Mutational analysis of a minibinder against radial spoke head 14 homolog

The target is radial spoke head 14 homolog from Ovalentaria, possibly a single domain of it. Its site is a largely helical surface with an adjoining loop. All structures and binding effects described here are predicted by computation, not measured in the laboratory.

Target sequence: GKHAQNNHRAPSVMDPNRAPVAFGRRAVPQLFEQLQVQDPAHKVRALTSLCDLVHEPERLYQTVTGGERLQVLLQDDDAAVRSKTCELLHLVMNHSIGRK

Starting binder, 79 residues: DDDEEAIKELEEALEKFEESLEMYEEMEKYIKEHDDDDDDDDDDDDEEILKLIKALKKFAGNYIPVLKEIVAKEKAKQQ

A model of the two together, with the target as the first chain:
């Protein structure tokens, strides 16, 4: 196998499956702006980045308080956009902020 | 094979939203009882958690009827 582990992974910043993520409180709003473009691949990458972010409570809060925009994406023309949006919704509701 | 998978994903999301709404109501009740977990700390952490729970409850309440409508429309198209 090829598992020469050099954990200095710069390529993860350039991951083509994910949109670039701004630092701090601008991360979620900037990704929502990217959802306004017409390109389905761009939308999927932005949604994928949101899926990564919603594990943090502050990012989850930002996502749900601005989340009315996700309604239109559930019926987007592109099947991948619809499916990733469903995935994001599922992750948002599956967050275990105080499971006991 | 055509749209069955999409309808299943929507139905699973709807079920999750309904389950989560119940869970958030229970968590909200628990936190409002001011339990002993923060015995030495009368801070605003409970208020911050309640804000998140209320936002999640509102989000779920808004999306449950939307998901139901979309599922019903997609099932009608298969008939």

The binder's first helix initially lies along the target from Ser83 to Ile97, while its second crosses target Tyr61, Val64, Gln71 and Leu74. Each variant is made from, and compared with, the best design so far, called the template.

1. The binder with asparagine 62 to tyrosine is a stronger predicted hit than the template. Asn62, in the second helix, has no lasting contact, whereas tyrosine lies against target Glu68 and Gln71 and hydrogen-bonds to the latter. The larger side chain probably covers surface that asparagine cannot reach. This variant becomes the template.

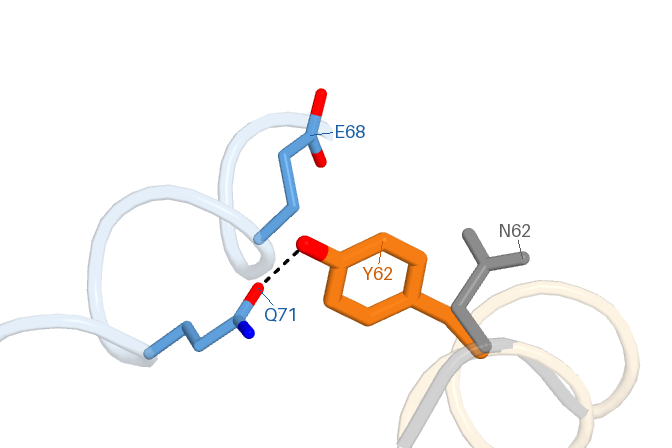
Asparagine 62 to tyrosine, with the old side chain gray, the new one orange, and target Glu68 and Gln71 blue. In every panel, a dashed line is a polar contact in that particular model; some don't hold up in repeat predictions, and the text doesn't count them.

2. With tyrosines 24, 62 and 63 each changed to phenylalanine, predicted binding is on par with the template. Phe24 keeps target Met93 but leaves Gly98. Phe62 and Phe63 give up their hydrogen bonds yet still rest on target Glu68 and Gln71, suggesting that the rings matter more than the hydroxyls. The template is retained.

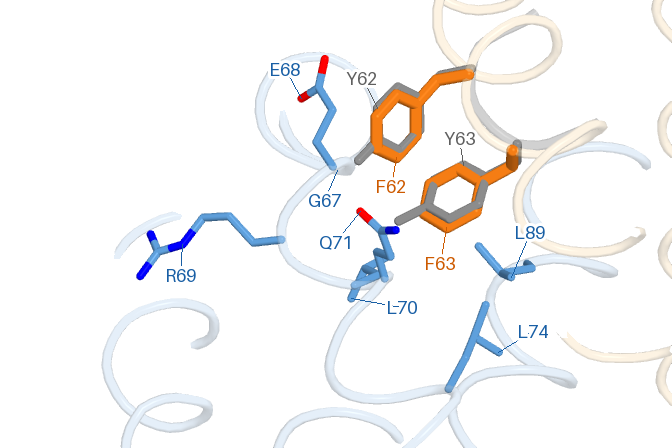
Tyrosines 62 and 63 to phenylalanine, with target Gly67 to Gln71, Leu74 and Leu89.

3. Modelled engagement of the target by the tyrosine 63 to phenylalanine variant persists unchanged. Hydrogen bonds to the backbone of target Gly67, Glu68 and Gln71 disappear, but the ring keeps its neighbours and adds target Leu70. The hydroxyl appears dispensable. The mutation is not adopted.

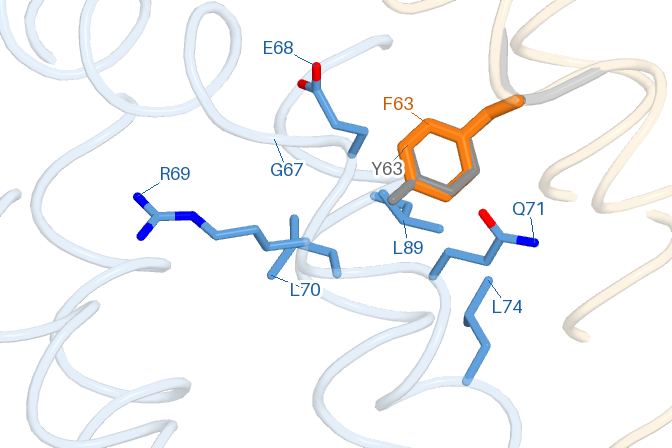
Tyrosine 63 to phenylalanine, with target Gly67 to Gln71, Leu74 and Leu89.

4. Following methionine 23 to glutamate, the complex shows unchanged predicted binding. Met23, in the first helix, touches target Gly98 and Arg99, while glutamate finds no stable partner. These peripheral contacts seem to contribute little, and the template stands.

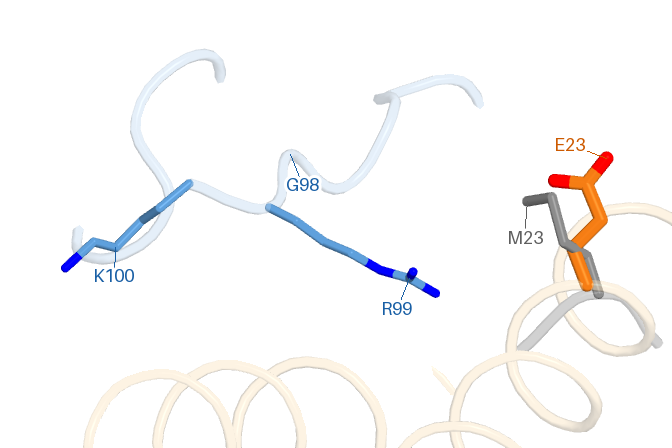
Methionine 23 to glutamate, with target Gly98, Arg99 and Lys100.

5. Following alanine 13 to valine, methionine 23 to glutamate and aspartate 44 to glutamate, computed affinity increases. Ala13 only grazes target Cys86, whereas the branched valine fits against Cys86, Leu89 and His90. Binder Glu9 also gains target Cys86, and neither new glutamate holds a contact. Better filling at position 13 is the likeliest explanation, although that mutation is not tested alone. All three are carried forward.

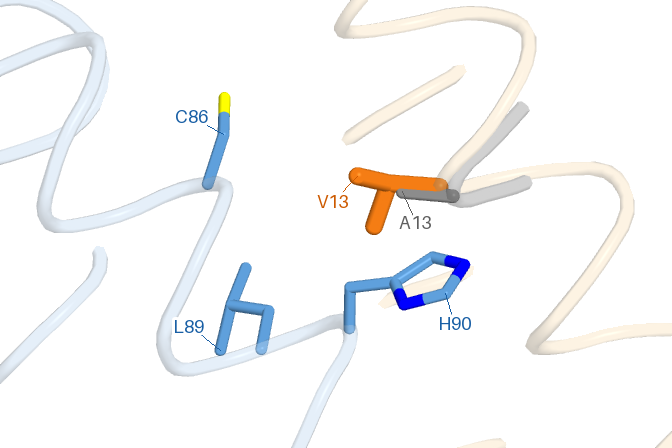
Alanine 13 to valine, with target Cys86, Leu89 and His90.

6. The binder with aspartate 1 to serine, alanine 6 to serine, lysine 16 to histidine and serine 20 to arginine is a stronger predicted hit. Neither serine engages the target consistently. His16 covers the same residues as lysine but exchanges a hydrogen bond to target Asn94 for bonds to the backbone of His90 and Met93. Arg20 keeps the bond to the target's Met93 backbone and also reaches that of His95. This may anchor the end of the target helix, though individual contributions are unresolved. All four mutations enter the template.

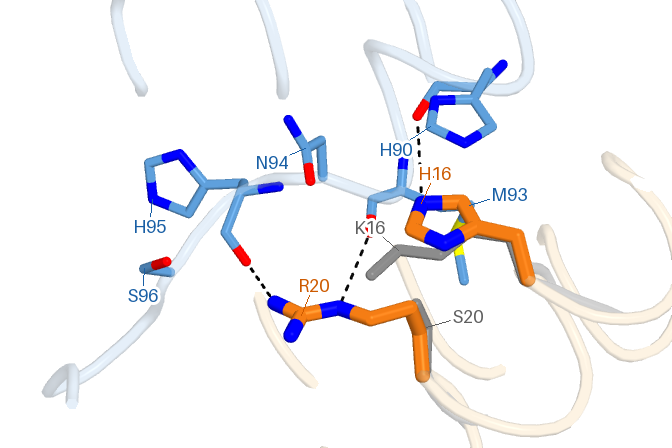
Lysine 16 to histidine and serine 20 to arginine, with target His90 and Met93 to Ser96.

7. With glutamate 9 to arginine, phenylalanine 59 to leucine, valine 66 to serine and isoleucine 70 to leucine, the binder is expected to hold about as tightly as the template. Arg9 and Leu70 preserve their predecessors' contacts. The smaller Leu59 loses target Leu89 and Val92 but gains Glu68, and Ser66 hydrogen-bonds to target Gln71 as binder Tyr62 ceases to. Gains and losses may cancel. None is kept.

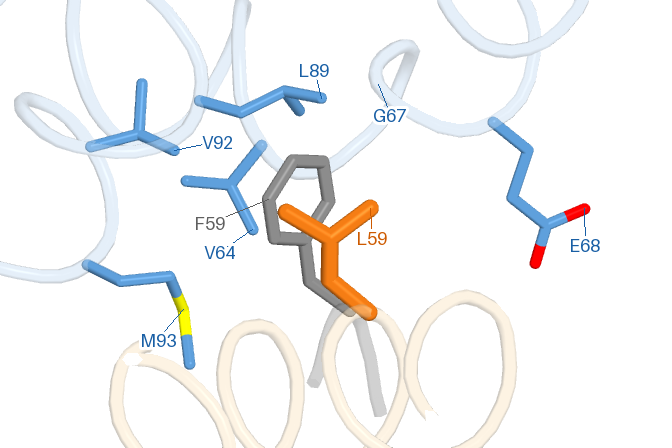
Phenylalanine 59 to leucine, with target Val64, Gly67, Glu68, Leu89, Val92 and Met93.

8. Predicted engagement by the aspartate 38 to glycine variant stays level. The position lies in the binder's acidic loop, and neither residue maintains contact with the target. The template is unchanged.

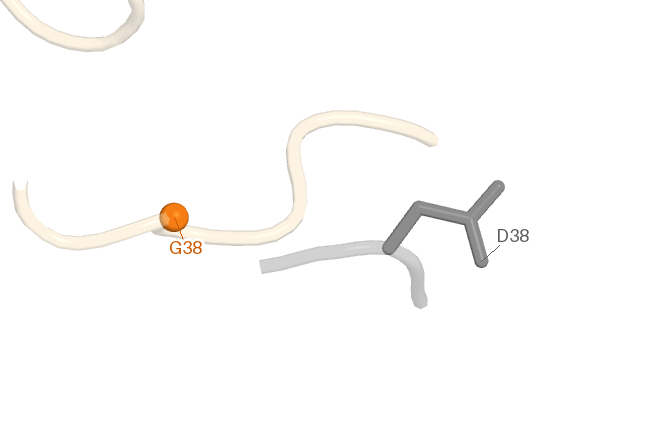
Aspartate 38 to glycine, with the old binder overlaid on the new pose and no target residue close enough to draw.

9. Following arginine 20 to lysine, isoleucine 49 to leucine, leucine 56 to tyrosine and tyrosine 63 to histidine, the complex shows greatly impaired predicted binding. Lys20 loses the backbone bond to target Met93, and His63 loses target Leu74 and the backbone bond to Gln71. Leu49 settles against target Ile97, while Tyr56 adds target Leu60, Val64 and His95. Crowding at 56 or the smaller, more polar ring at 63 could outweigh the added contacts, but neither is isolated. The variant is discarded.

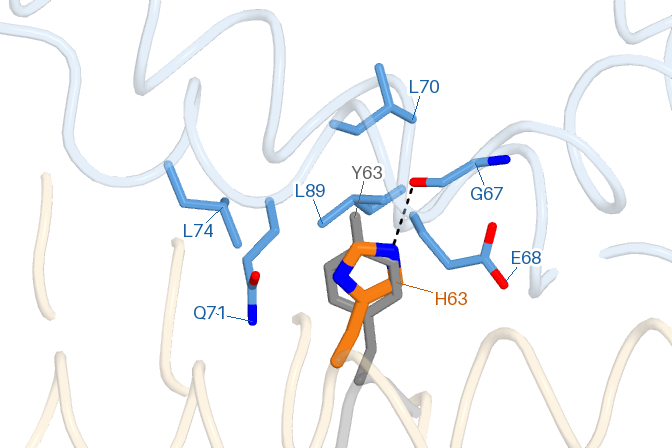
Tyrosine 63 to histidine, with target Gly67, Glu68, Leu70, Gln71, Leu74 and Leu89.

10. Following aspartate 39 to alanine, computed affinity is maintained. This binder loop position has no persistent target partner before or after, so its charge probably matters little. The mutation is not carried forward.

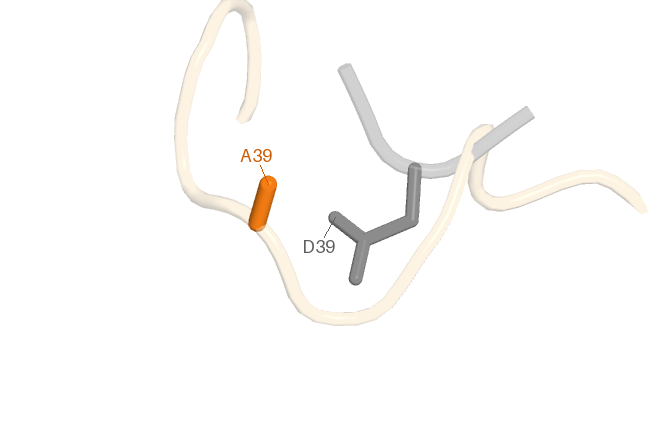
Aspartate 39 to alanine, with the old binder overlaid on the new pose and no target residue close enough to draw.

11. The binder with phenylalanine 59 to tyrosine is predicted to be a comparable hit. The ring stays among target Val64, Leu89 and Val92 and trades Gly67 for Met93, while binder Tyr63 also loses target Gly67. This nonpolar patch seems to tolerate a hydroxyl without rewarding it. The template keeps Phe59.

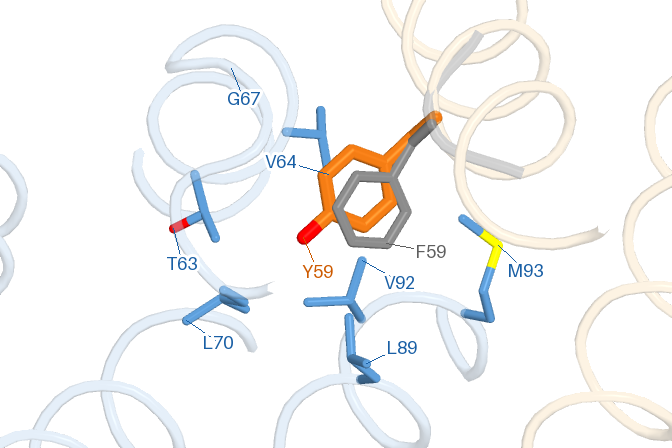
Phenylalanine 59 to tyrosine, with target Val64, Gly67, Leu89, Val92 and Met93.

12. With aspartate 40 to glycine, leucine 67 to phenylalanine and valine 71 to isoleucine, modelled binding is on par with the template. Binder positions 40 and 71 remain outside the interface. Leu67 only brushes target Leu74, whereas phenylalanine meets both Leu74 and Leu89. Binder Val13 loses target Leu89, however, which may offset the gain. The template stands.

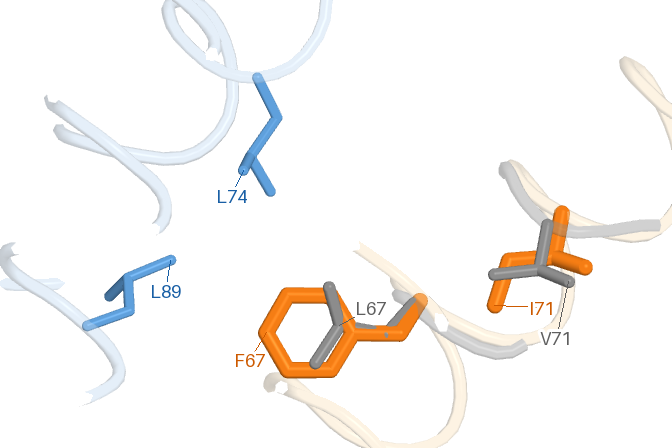
Leucine 67 to phenylalanine and valine 71 to isoleucine, with target Leu74 and Leu89.

13. Engagement by the alanine 55 to threonine variant is predicted to persist unchanged. Threonine keeps target Tyr61 and extends to Val64, an addition apparently too modest to matter. Ala55 is retained.

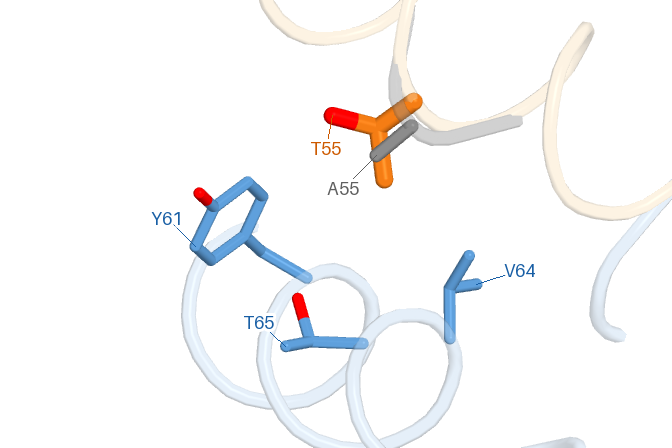
Alanine 55 to threonine, with target Tyr61, Val64 and Thr65.

14. Following histidine 16 to asparagine, leucine 56 to glutamine and phenylalanine 59 to tyrosine, the complex shows unchanged computed binding. Asn16 touches only target His90 and lacks the histidine's backbone bonds. Gln56 moves from target Ile97 to Met93 and bonds to the Val92 backbone, while Tyr59 loses target Gly67. New polar contacts, including a salt bridge from binder Asp3 to target Arg82, may compensate for the losses. The variant is not adopted.

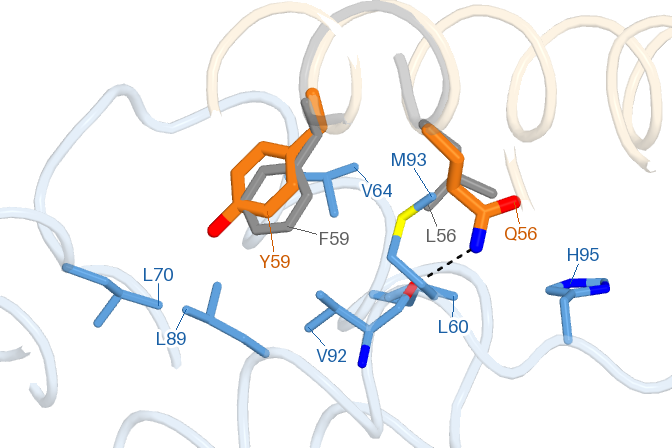
Phenylalanine 59 to tyrosine and leucine 56 to glutamine, with target Leu60, Val64, Leu89, Val92 and Met93.

15. Following tyrosine 24 to leucine, lysine 51 to asparagine, phenylalanine 59 to tyrosine and tyrosine 62 to phenylalanine, predicted affinity is maintained. Leu24 rests on target His95 without the tyrosine's backbone bonds, and Asn51 scarcely reaches target Tyr61. The rings at 59 and 62 keep their packing partners, which may suffice even without the bond from position 62 to target Gln71. The template is retained.

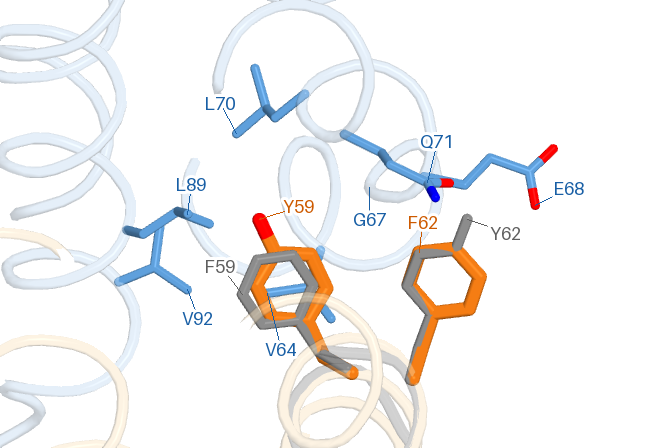
Phenylalanine 59 to tyrosine and tyrosine 62 to phenylalanine, with target Val64, Glu68, Gln71, Leu89 and Val92.

16. The binder with histidine 16 to glutamine, leucine 56 to tyrosine, tyrosine 62 to threonine and tyrosine 63 to isoleucine is a far weaker predicted hit. Gln16 bonds to target His90 but loses the backbone bonds, and Tyr56 meets target Met93 instead of Ile97. Thr62 keeps only target Gln71, and Ile63 only target Gln71 and Leu74. Removing both rings plausibly uncovers the site, but Tyr56, shared with variant 9, may also be responsible. The variant is discarded.

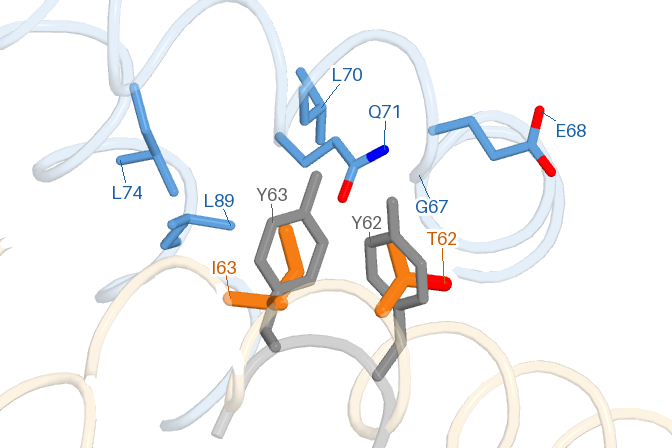
Tyrosine 63 to isoleucine and tyrosine 62 to threonine, with target Gly67, Glu68, Gln71, Leu74 and Leu89.

The best design is variant 6, which also carries the mutations of variants 1 and 5. It is predicted to bind far better than the starting binder, and its interface is modelled with confidence.

Final sequence: SDDEESIKELEEVLEHFEERLEEYEEMEKYIKEHDDDDDDDDDEDDEEILKLIKALKKFAGYYIPVLKEIVAKEKAKQQ

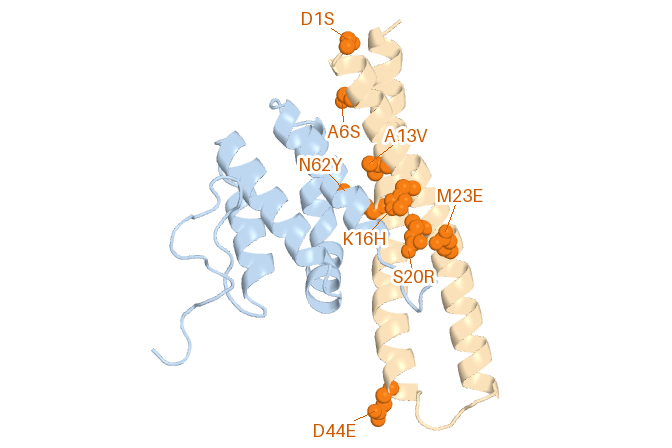
The final complex, with the target pale blue, the binder pale orange and side chains that differ from the start as orange spheres.

On the binder's second helix, the predictions favor tyrosine or phenylalanine at 62, over target Glu68 and Gln71, and at 63, spanning target Gly67, Leu74 and Leu89. Position 59, beside target Val64, accepts phenylalanine or tyrosine, and leucine in one combination. Binder Leu52, never varied, supplies nonpolar contact with target Leu60, Tyr61 and Ile97.

On the first helix, the favored arrangement is a small branched side chain at 13 against target Cys86 and Leu89, the unvaried Phe17 against target Leu89 and Met93, and histidine at 16 with arginine at 20 bonding to the target backbone around Met93. The preferences at 13, 16 and 20 rest on combined mutations. Removing single charges from the binder's loop or enlarging positions 55 and 67 brings no predicted gain in the variants tried. The predictions argue most strongly against pairing tyrosine at 56 with loss of the six-membered ring at 63, although they do not separate the two effects.